# Mutating a minibinder against the chromosome partitioning protein ParB

The target was the chromosome partitioning protein ParB from Solirubrobacter.

Target sequence: MFKTGGALIDAETAFTRARRGARLRRLRRARVQLPVYSTPHVVTARGGVHEIPIEAIHGTLEPSRATQFDATFAPVRASARRRWERVWIAEERGVMLPPISVVPVDGGYAVRDGHHRVSVARARGAIAIDAAIGY

Starting minibinder: MTEEELARLELPADFFVEGKVRAGNLGDKDARTYLSFYLDDGFYTPEQVEIMVEIAKAKLAEVRRR

Here is the predicted structure of the unmutated complex.
Amino acid sequence: MFKTGGALIDAETAFTRARRGARLRRLRRARVQLPVYSTPHVVTARGGVHEIPIEAIHGTLEPSRATQFDATFAPVRASARRRWERVWIAEERGVMLPPISVVPVDGGYAVRDGHHRVSVARARGAIAIDAAIGY
Amino acid sequence: MTEEELARLELPADFFVEGKVRAGNLGDKDARTYLSFYLDDGFYTPEQVEIMVEIAKAKLAEVRRR
Repeated sequence: MFKTGGALIDAETAFTRARRGARLRRLRRARVQLPVYSTPHVVTARGGVHEIPIEAIHGTLEPSRATQFDATFAPVRASARRRWERVWIAEERGVMLPPISVVPVDGGYAVRDGHHRVSVARARGAIAIDAAIGY
Repeated sequence: MTEEELARLELPADFFVEGKVRAGNLGDKDARTYLSFYLDDGFYTPEQVEIMVEIAKAKLAEVRRR
């Protein structure tokens, strides 16, 4: 019973730490939103899931997520907490997670779906993440 | 439901099946948990996720028969 309480406390602590980091960066420098990209052409992905470097993920296709996460994918708003913590707990427990959905942009990728998964992976120190890439 | 709408829901189901095959575990009890993560960014509705779950279970059952 109480072993799951440890994972919940760890997730709460991790989110608070990540958001504090984002807030401190904002106070010390100009606020840096997650860049928003648009693409006039969307090609349905083929070839399944690929592992991509997290450092190659440069922004988002979703304007609403640009206010919820900063340019390092750190959570800025408290509204991200519940879903962020759920992802953290899933990672702690080794639960299989779906790939994120990205599209190629100049020299990297922008996220269409999976912003919380990128944020948690980065906070956990991952260097790569599974992605479905659209062309 | 149109053929286009169905195709859009098949892709997440295919990812689930691919993951289960790669793991060597063809049980389907985690399909809903896995596919529920597609609710996080609001691209899919709860109804669409339930359809994905049914597609994923059917596809995985096909894999088990081979």

All structures and binding effects described here were computed, and only experiments could confirm them.

## Trial 1: Phe15 to His and Phe43 to Tyr

Phe15, in the binder's first helix, lay against target Gly48, Val49, Pro99 and Ala132. Phe43, in the loop after the second helix, touched target Glu62, Arg112 and Asp113. Changing them to His and Tyr was predicted to strengthen binding, and this became the working design.

His15 kept only Val49 and Pro99, while Tyr43 rested on target Arg112 and Tyr135. Binder Asp41 gained hydrogen bonds to target Arg65 and His116, so a better-seated loop may have helped, though neither mutation was tested alone.

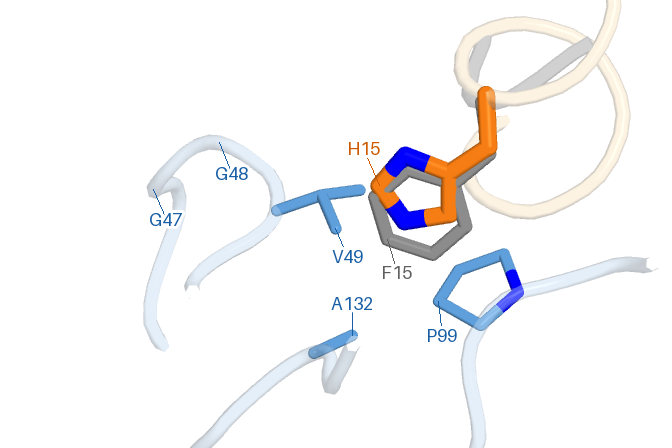
Phe15 to His, with the old side chain gray, the new one orange, and target residues including Val49, Pro99 and Ala132 blue. Only one of the repeated predictions is pictured each time, with dashes for its possible hydrogen bonds; only those that persist from model to model count as bonds in the text.

## Trial 2: Tyr34 to Gln, Tyr38 to His and Asp41 to Ile

On the second helix, Tyr34 covered target Met96, Leu97 and Pro98, and Tyr38 also met Pro98. In the loop, Asp41 formed a salt bridge with target Arg65 and hydrogen bonds along Gly114 to His116. The triple mutation was predicted to destabilize the complex severely.

No reliable binding arrangement emerged. Isoleucine cannot reproduce the aspartate's polar network, but the loss of tyrosine packing could also have contributed.

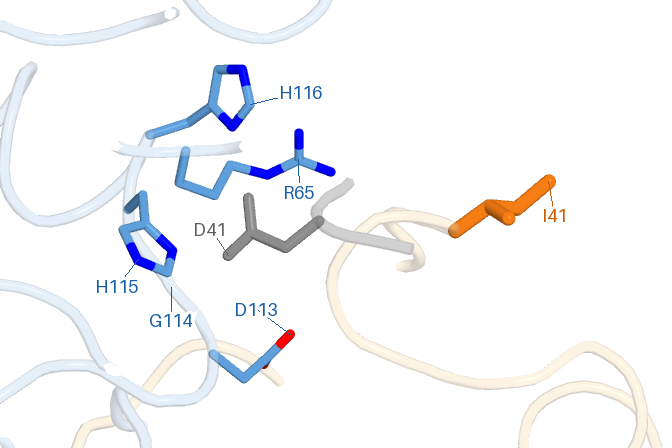
Asp41 to Ile, overlaid on the earlier pose, with target Arg65 and Asp113 through His116.

## Trial 3: Phe37 to Glu, Asp41 to His and Gly42 to Ala

Phe37, on the second helix, sat among target Arg86, Val87, Leu97 and Pro98. Binder Asp41 held its polar network, and Gly42 just grazed target Arg65. Replacing all three was predicted to weaken binding greatly.

The binder could not be placed with confidence. Putting a charge in a largely hydrophobic site and removing the charge opposite Arg65 were both plausible causes.

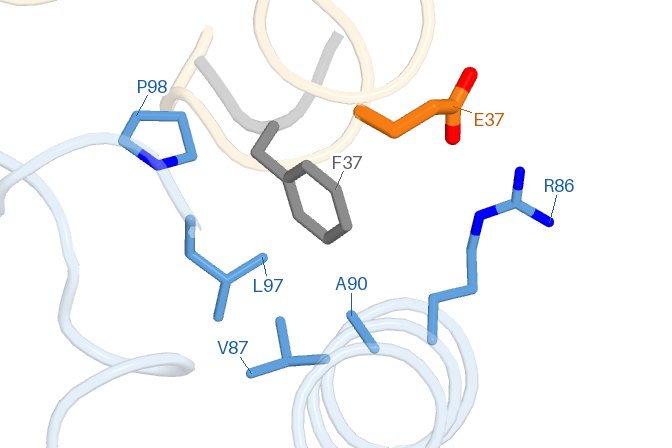
Phe37 to Glu, among target Arg86, Val87, Ala90, Leu97 and Pro98.

## Trial 4: Tyr34 to Glu and Tyr38 to Arg

The two tyrosines covering the target's Met96 to Pro98 stretch were exchanged for charged residues. This was predicted to be highly damaging.

Again there was no dependable pose, this time with binder Phe37 and Asp41 intact. At least one tyrosine position therefore seemed to matter, probably because flexible, charged side chains are poor substitutes for rings on a nonpolar surface.

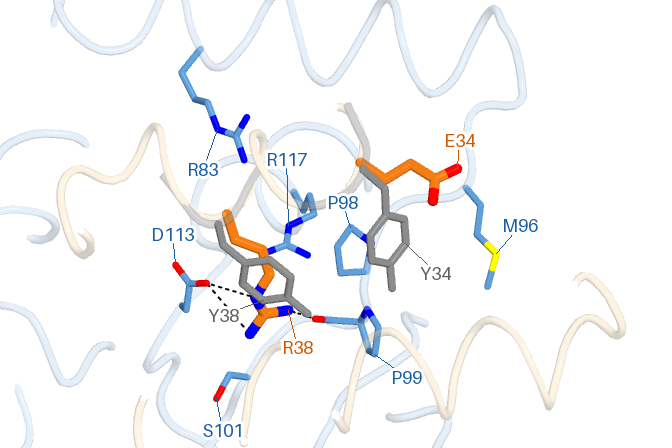
Tyr34 to Glu and Tyr38 to Arg, with target residues including Met96, Pro98, Asp113 and Arg117.

## Trial 5: Leu11 to Gln and Gly19 to Ala

Both first-helix positions were peripheral: Leu11 brushed target Arg46 and Tyr135, and Gly19 scarcely reached Met96. The mutations were predicted to be tolerated, without clear gain, and were not kept.

Gln11 met target Thr44 and Ala19 leaned on Met96. These contacts either added little or offset something lost.

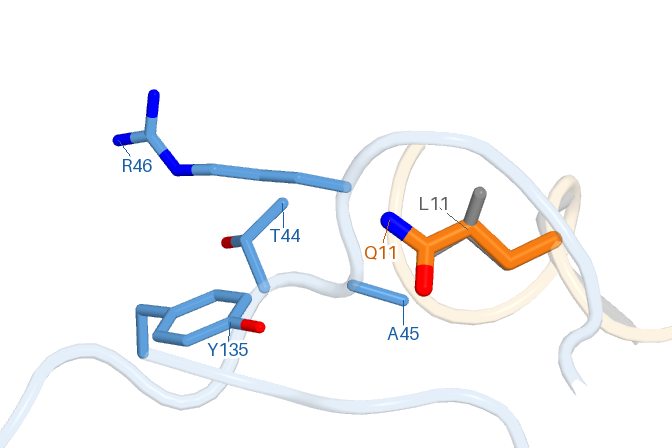
Leu11 to Gln, beside target Thr44, Ala45, Arg46 and Tyr135.

## Trial 6: Leu11 to Gln, Gly19 to Phe and Tyr43 to Leu

The same peripheral positions changed along with Tyr43, which lay on target Arg112 and Tyr135. Predicted binding was essentially unchanged, and the working design stood.

Gln11 touched target Ala45, and Leu43 met Arg112 and Asp113. Phe19 reached target Met96, but binder Phe16 and Lys20 lost contact with it, suggesting that the new ring merely traded one form of packing for another.

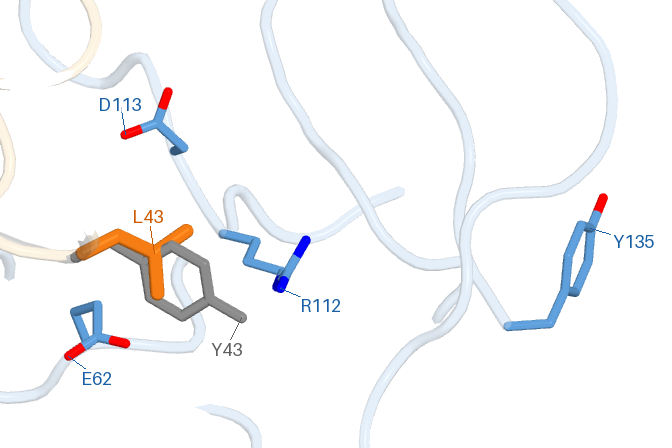
Tyr43 to Leu, near target Glu62, Arg112, Asp113 and Tyr135.

## Trial 7: His15 to Phe and Phe37 to Trp

His15, against target Val49 and Pro99, reverted to Phe, while Phe37 was enlarged in its site between target Arg86, Val87, Leu97 and Pro98. The pair was predicted to weaken binding.

Phe15 recovered its original contacts and Trp37 additionally reached target Ala90. However, hydrogen bonds from binder Ser36 to target Arg86 and from the binder's Asp41 backbone to target Arg65 disappeared. The bulkier indole may have shifted the helix, although the reversion could share the blame.

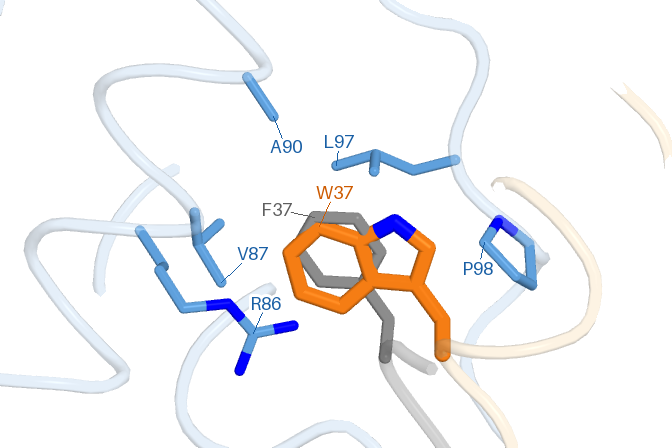
Phe37 to Trp, with target Arg86, Val87, Ala90, Leu97 and Pro98.

## Trial 8: Tyr38 to Gln and Asp40 to His

Tyr38 rested on target Pro98. Asp40, at the end of the second helix, lay against target Arg83 and formed a salt bridge with Arg86. Their replacement was predicted to destabilize the complex strongly.

Gln38 kept Pro98 and hydrogen-bonded to target Arg117, and binder Leu11 gained packing, so the interface still looked well furnished. But His40 offered Arg86 only a hydrogen bond. Losing an acid among arginines, an aromatic ring, or both probably outweighed the additions.

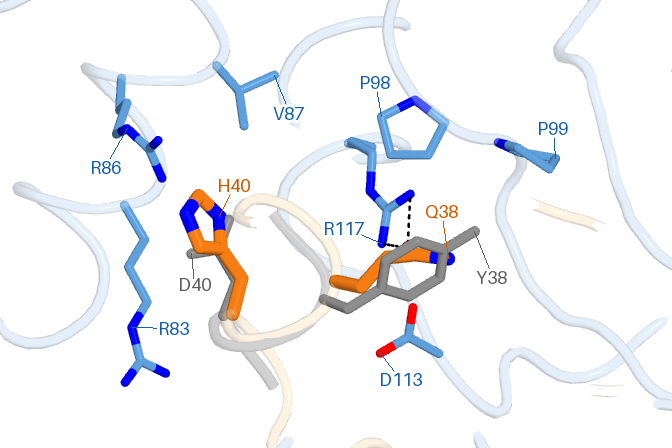
Tyr38 to Gln and Asp40 to His, with target residues including Arg83, Arg86, Pro98 and Arg117.

## Trial 9: Arg8 to Pro and Lys20 to Pro

Prolines replaced two first-helix residues: Arg8, which skimmed target Tyr135, and Lys20, which lay on Met96. The change was predicted to be damaging.

Pro8 made no lasting contact. Pro20 still touched target Met96, but binder Phe16 left it and Asn25 moved in. Proline lacks the amide hydrogen used in helical hydrogen bonding, so a distorted helix was a likely explanation.

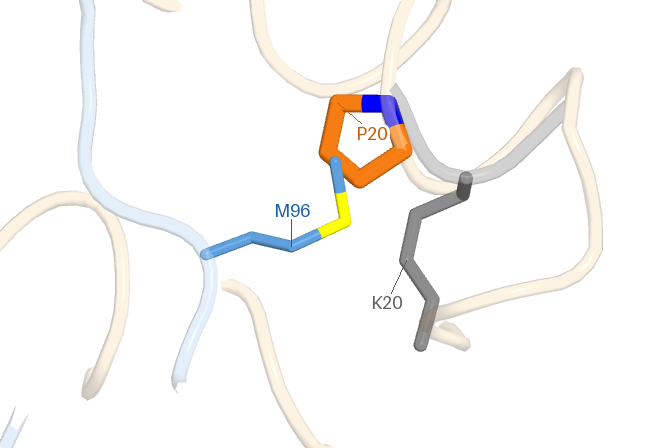
Lys20 to Pro, next to target Met96.

## Trial 10: Gly19 to Ala and Gly42 to Pro

These glycines made only glancing contacts, Gly19 with target Met96 and Gly42 with Arg65. Mutating both was predicted to stabilize the complex, and the variant became the working design.

Ala19 packed against target Met96 and Pro42 against target Glu62. Binder Asp40 gained a salt bridge to target Arg83, although binder Asp41 lost some hydrogen bonding. Alanine favors a helix and proline restricts a loop, so the binder may have been better preorganized. Ala19 had brought no gain in trial 5, which pointed toward Pro42 without isolating it.

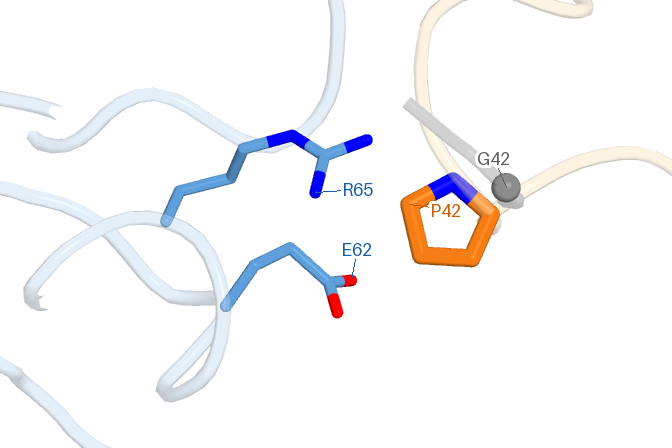
Gly42 to Pro, near target Glu62 and Arg65.

## Trial 11: Phe16 to Tyr and Glu62 to Ala

Phe16 lay on target Met96, whereas the binder's own Glu62, in the third helix, had no persistent partner on the target. The mutations were predicted to be neutral and were left behind.

Tyr16 kept the same packing, Ala62 remained uninvolved, and the backbone of binder Phe37 gained a hydrogen bond to target Arg117. The added hydroxyl apparently had little to offer a methionine.

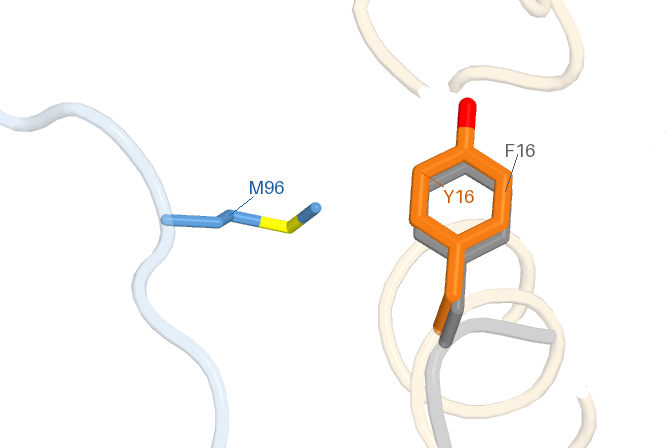
Phe16 to Tyr, against target Met96.

## Trial 12: Ala23 to Arg and Thr33 to Glu

Ala23, in the first helix, made no regular contact, and Thr33, in the second, only grazed target Arg86. Predicted binding hardly moved, so the working design was retained.

Arg23 reached target Met96, while Glu33 stayed at the fringe of Arg86 and Val95 without forming an ion pair. Binder Asp40 lost its salt bridge to Arg86, which may have cancelled any benefit.

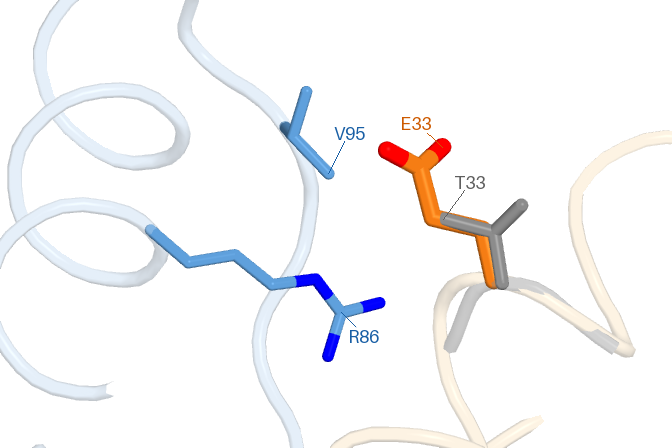
Thr33 to Glu, with target Arg86 and Val95.

## Trial 13: Ala7 to Ser and Asp41 to Arg

Ala7 lay outside the interface in the first helix. Asp41 still paired with target Arg65 and hydrogen-bonded to Gly114 and His115, despite sitting near the target's acidic Asp113. These mutations were predicted to weaken binding drastically.

No convincing complex was obtained. The charge reversal was the likelier cause: arginine might complement Asp113, but it would repel Arg65 and could not accept hydrogen bonds from backbone amides.

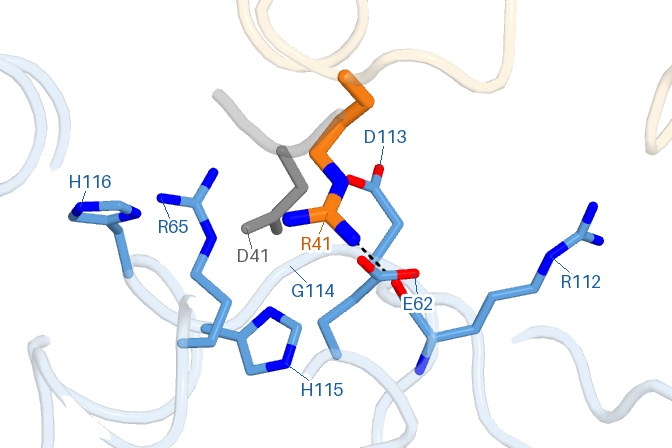
Asp41 to Arg, with target Glu62, Arg65 and Arg112 through His116.

## Trial 14: Arg8 to Glu and Thr33 to Glu

Arg8 now had no consistent target contact, and Thr33 remained at the edge of target Arg86. Glutamate at both positions was predicted to be tolerated but no better, and neither was kept.

Glu8 found no partner and Glu33 only skirted target Arg86 and Val95, though the backbone of binder Phe37 bonded to target Arg117. Extra negative charge seemed of little use without a specific pairing.

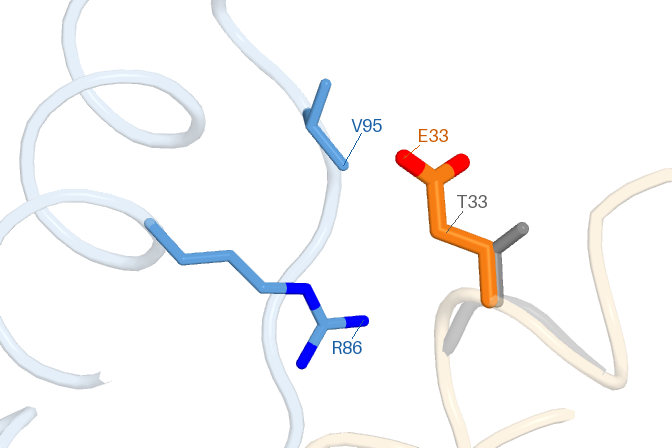
Thr33 to Glu, beside target Arg86 and Val95.

## Trial 15: Glu18 to Ala, Thr33 to Glu and Leu35 to Phe

Neither Glu18 in the first helix nor Leu35 in the second steadily touched the target, and Thr33 barely reached its Arg86. Together the mutations were predicted to be advantageous, and all three entered the working design.

Ala18 and Phe35 stayed off the interface, Glu33 remained marginal, and binder Phe37 gained contact with target Ala90. These contacts did not really explain the gain. Since Glu33 had twice appeared in neutral variants, an effect of Ala18 or Phe35 on the binder's own fold was plausible.

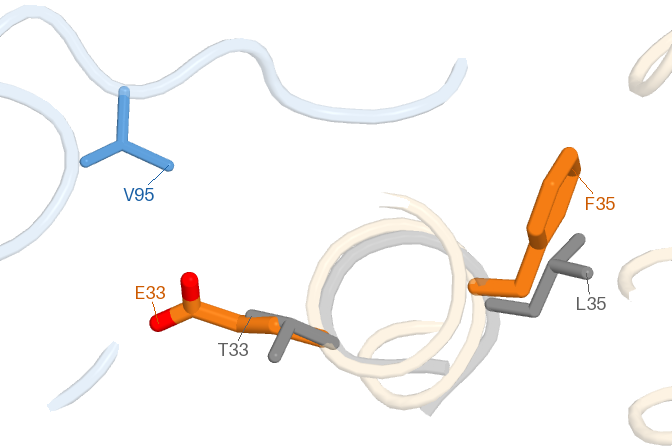
Thr33 to Glu and Leu35 to Phe, with target Val95.

## Trial 16: Lys20 to Arg and Tyr34 to Trp

Lys20 touched target Met96, and Tyr34 spanned Met96, Leu97 and Pro98. The two larger replacements were predicted to destabilize the complex.

Trp34 extended to target Pro99, but binder Arg20 and Phe16 no longer held Met96. Binder Phe37 and Tyr38 also lost target Ala90 and Asp113, respectively. The added bulk may have disturbed neighboring side chains that already fitted well.

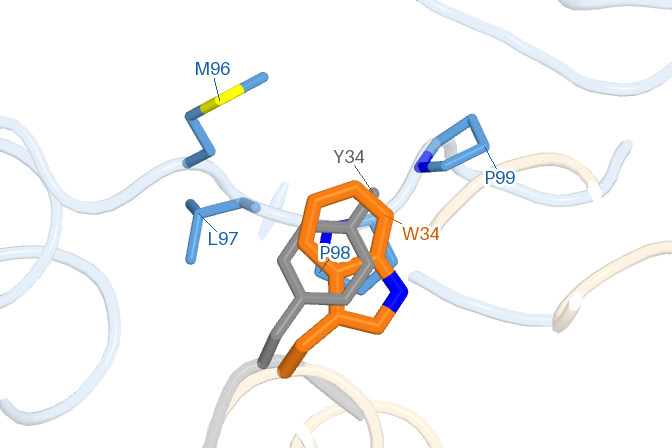
Tyr34 to Trp, along target Met96 through Pro99.

## Trial 17: Tyr34 to Ile and Pro42 to Gln

Tyr34, on the target's Met96 to Pro98 stretch, was changed together with Pro42, which rested on target Glu62. A large loss of binding was predicted.

The binder's position became uncertain. A branched aliphatic residue may not cover this stretch as a flat ring does, and removing the proline may have loosened the loop; the effects could not be separated.

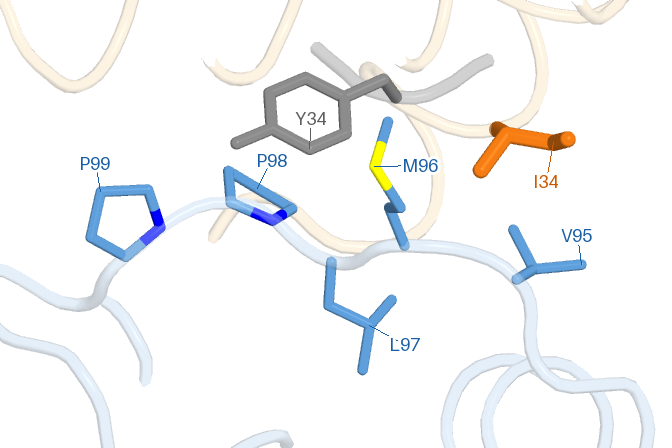
Tyr34 to Ile, overlaid on the earlier pose, with target Val95 through Pro99.

## Trial 18: Tyr34 to His and Asp40 to Glu

Tyr34 covered the same target stretch, while Asp40 formed salt bridges with target Arg83 and Arg86. This combination was predicted to weaken binding.

His34 retained the packing partners and added a hydrogen bond to the backbone of Met96. Glu40 gave up the original salt bridges for one with target Arg117 and hydrogen bonds to His116. The longer acid may have put its charge in a less useful place, though the smaller, more polar ring could also have cost something.

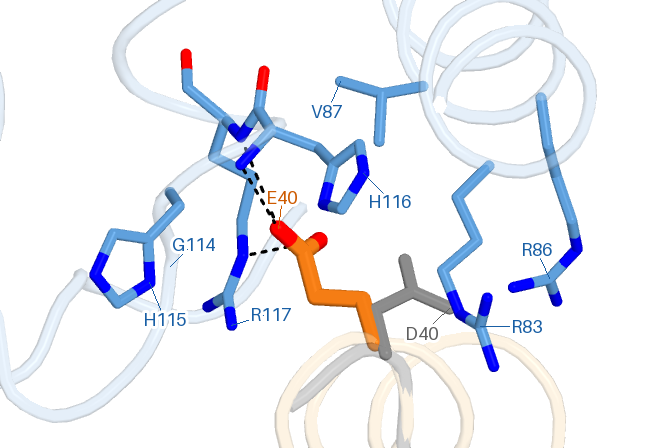
Asp40 to Glu, with target residues including Arg83, Arg86, His116 and Arg117.

## The final design and what ParB favored

The best design was the one from trial 15, predicted to bind far better than the start. It carried Phe15 to His, Glu18 to Ala, Gly19 to Ala, Thr33 to Glu, Leu35 to Phe, Gly42 to Pro and Phe43 to Tyr.

Final sequence: MTEEELARLELPADHFVAAKVRAGNLGDKDAREYFSFYLDDPYYTPEQVEIMVEIAKAKLAEVRRR

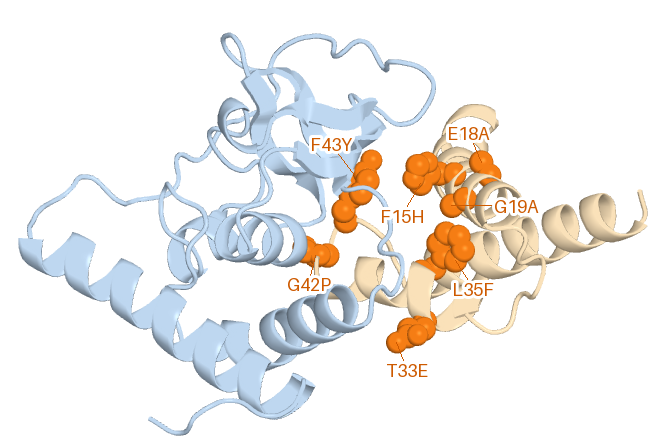
The final complex, with the target pale blue, the binder pale orange, and side chains that differ from the start as orange spheres.

The predictions favored an aromatic face on the binder's second helix: Tyr34 and Tyr38 over the target's Met96 to Pro99 loop, and Phe37 between that loop and the target helix bearing Arg86, Val87 and Ala90. Beside it they favored two short acids, Asp40 facing target Arg83 and Arg86, and Asp41 engaging target Arg65 and the backbone of Gly114 and His115. The best binder loop continued with a rigid Pro42 against target Glu62, and Tyr43 against target Arg112 and Tyr135.

The first helix was more forgiving, with His15 on target Val49 and Pro99, and Phe16, Ala19 and Lys20 around target Met96. Although the mutations came in combinations, the predictions consistently argued against prolines in that helix, against replacing either aspartate, and against making the central aromatics charged, more polar, aliphatic or larger. New contacts elsewhere did not make up for disturbing this aromatic and acidic core.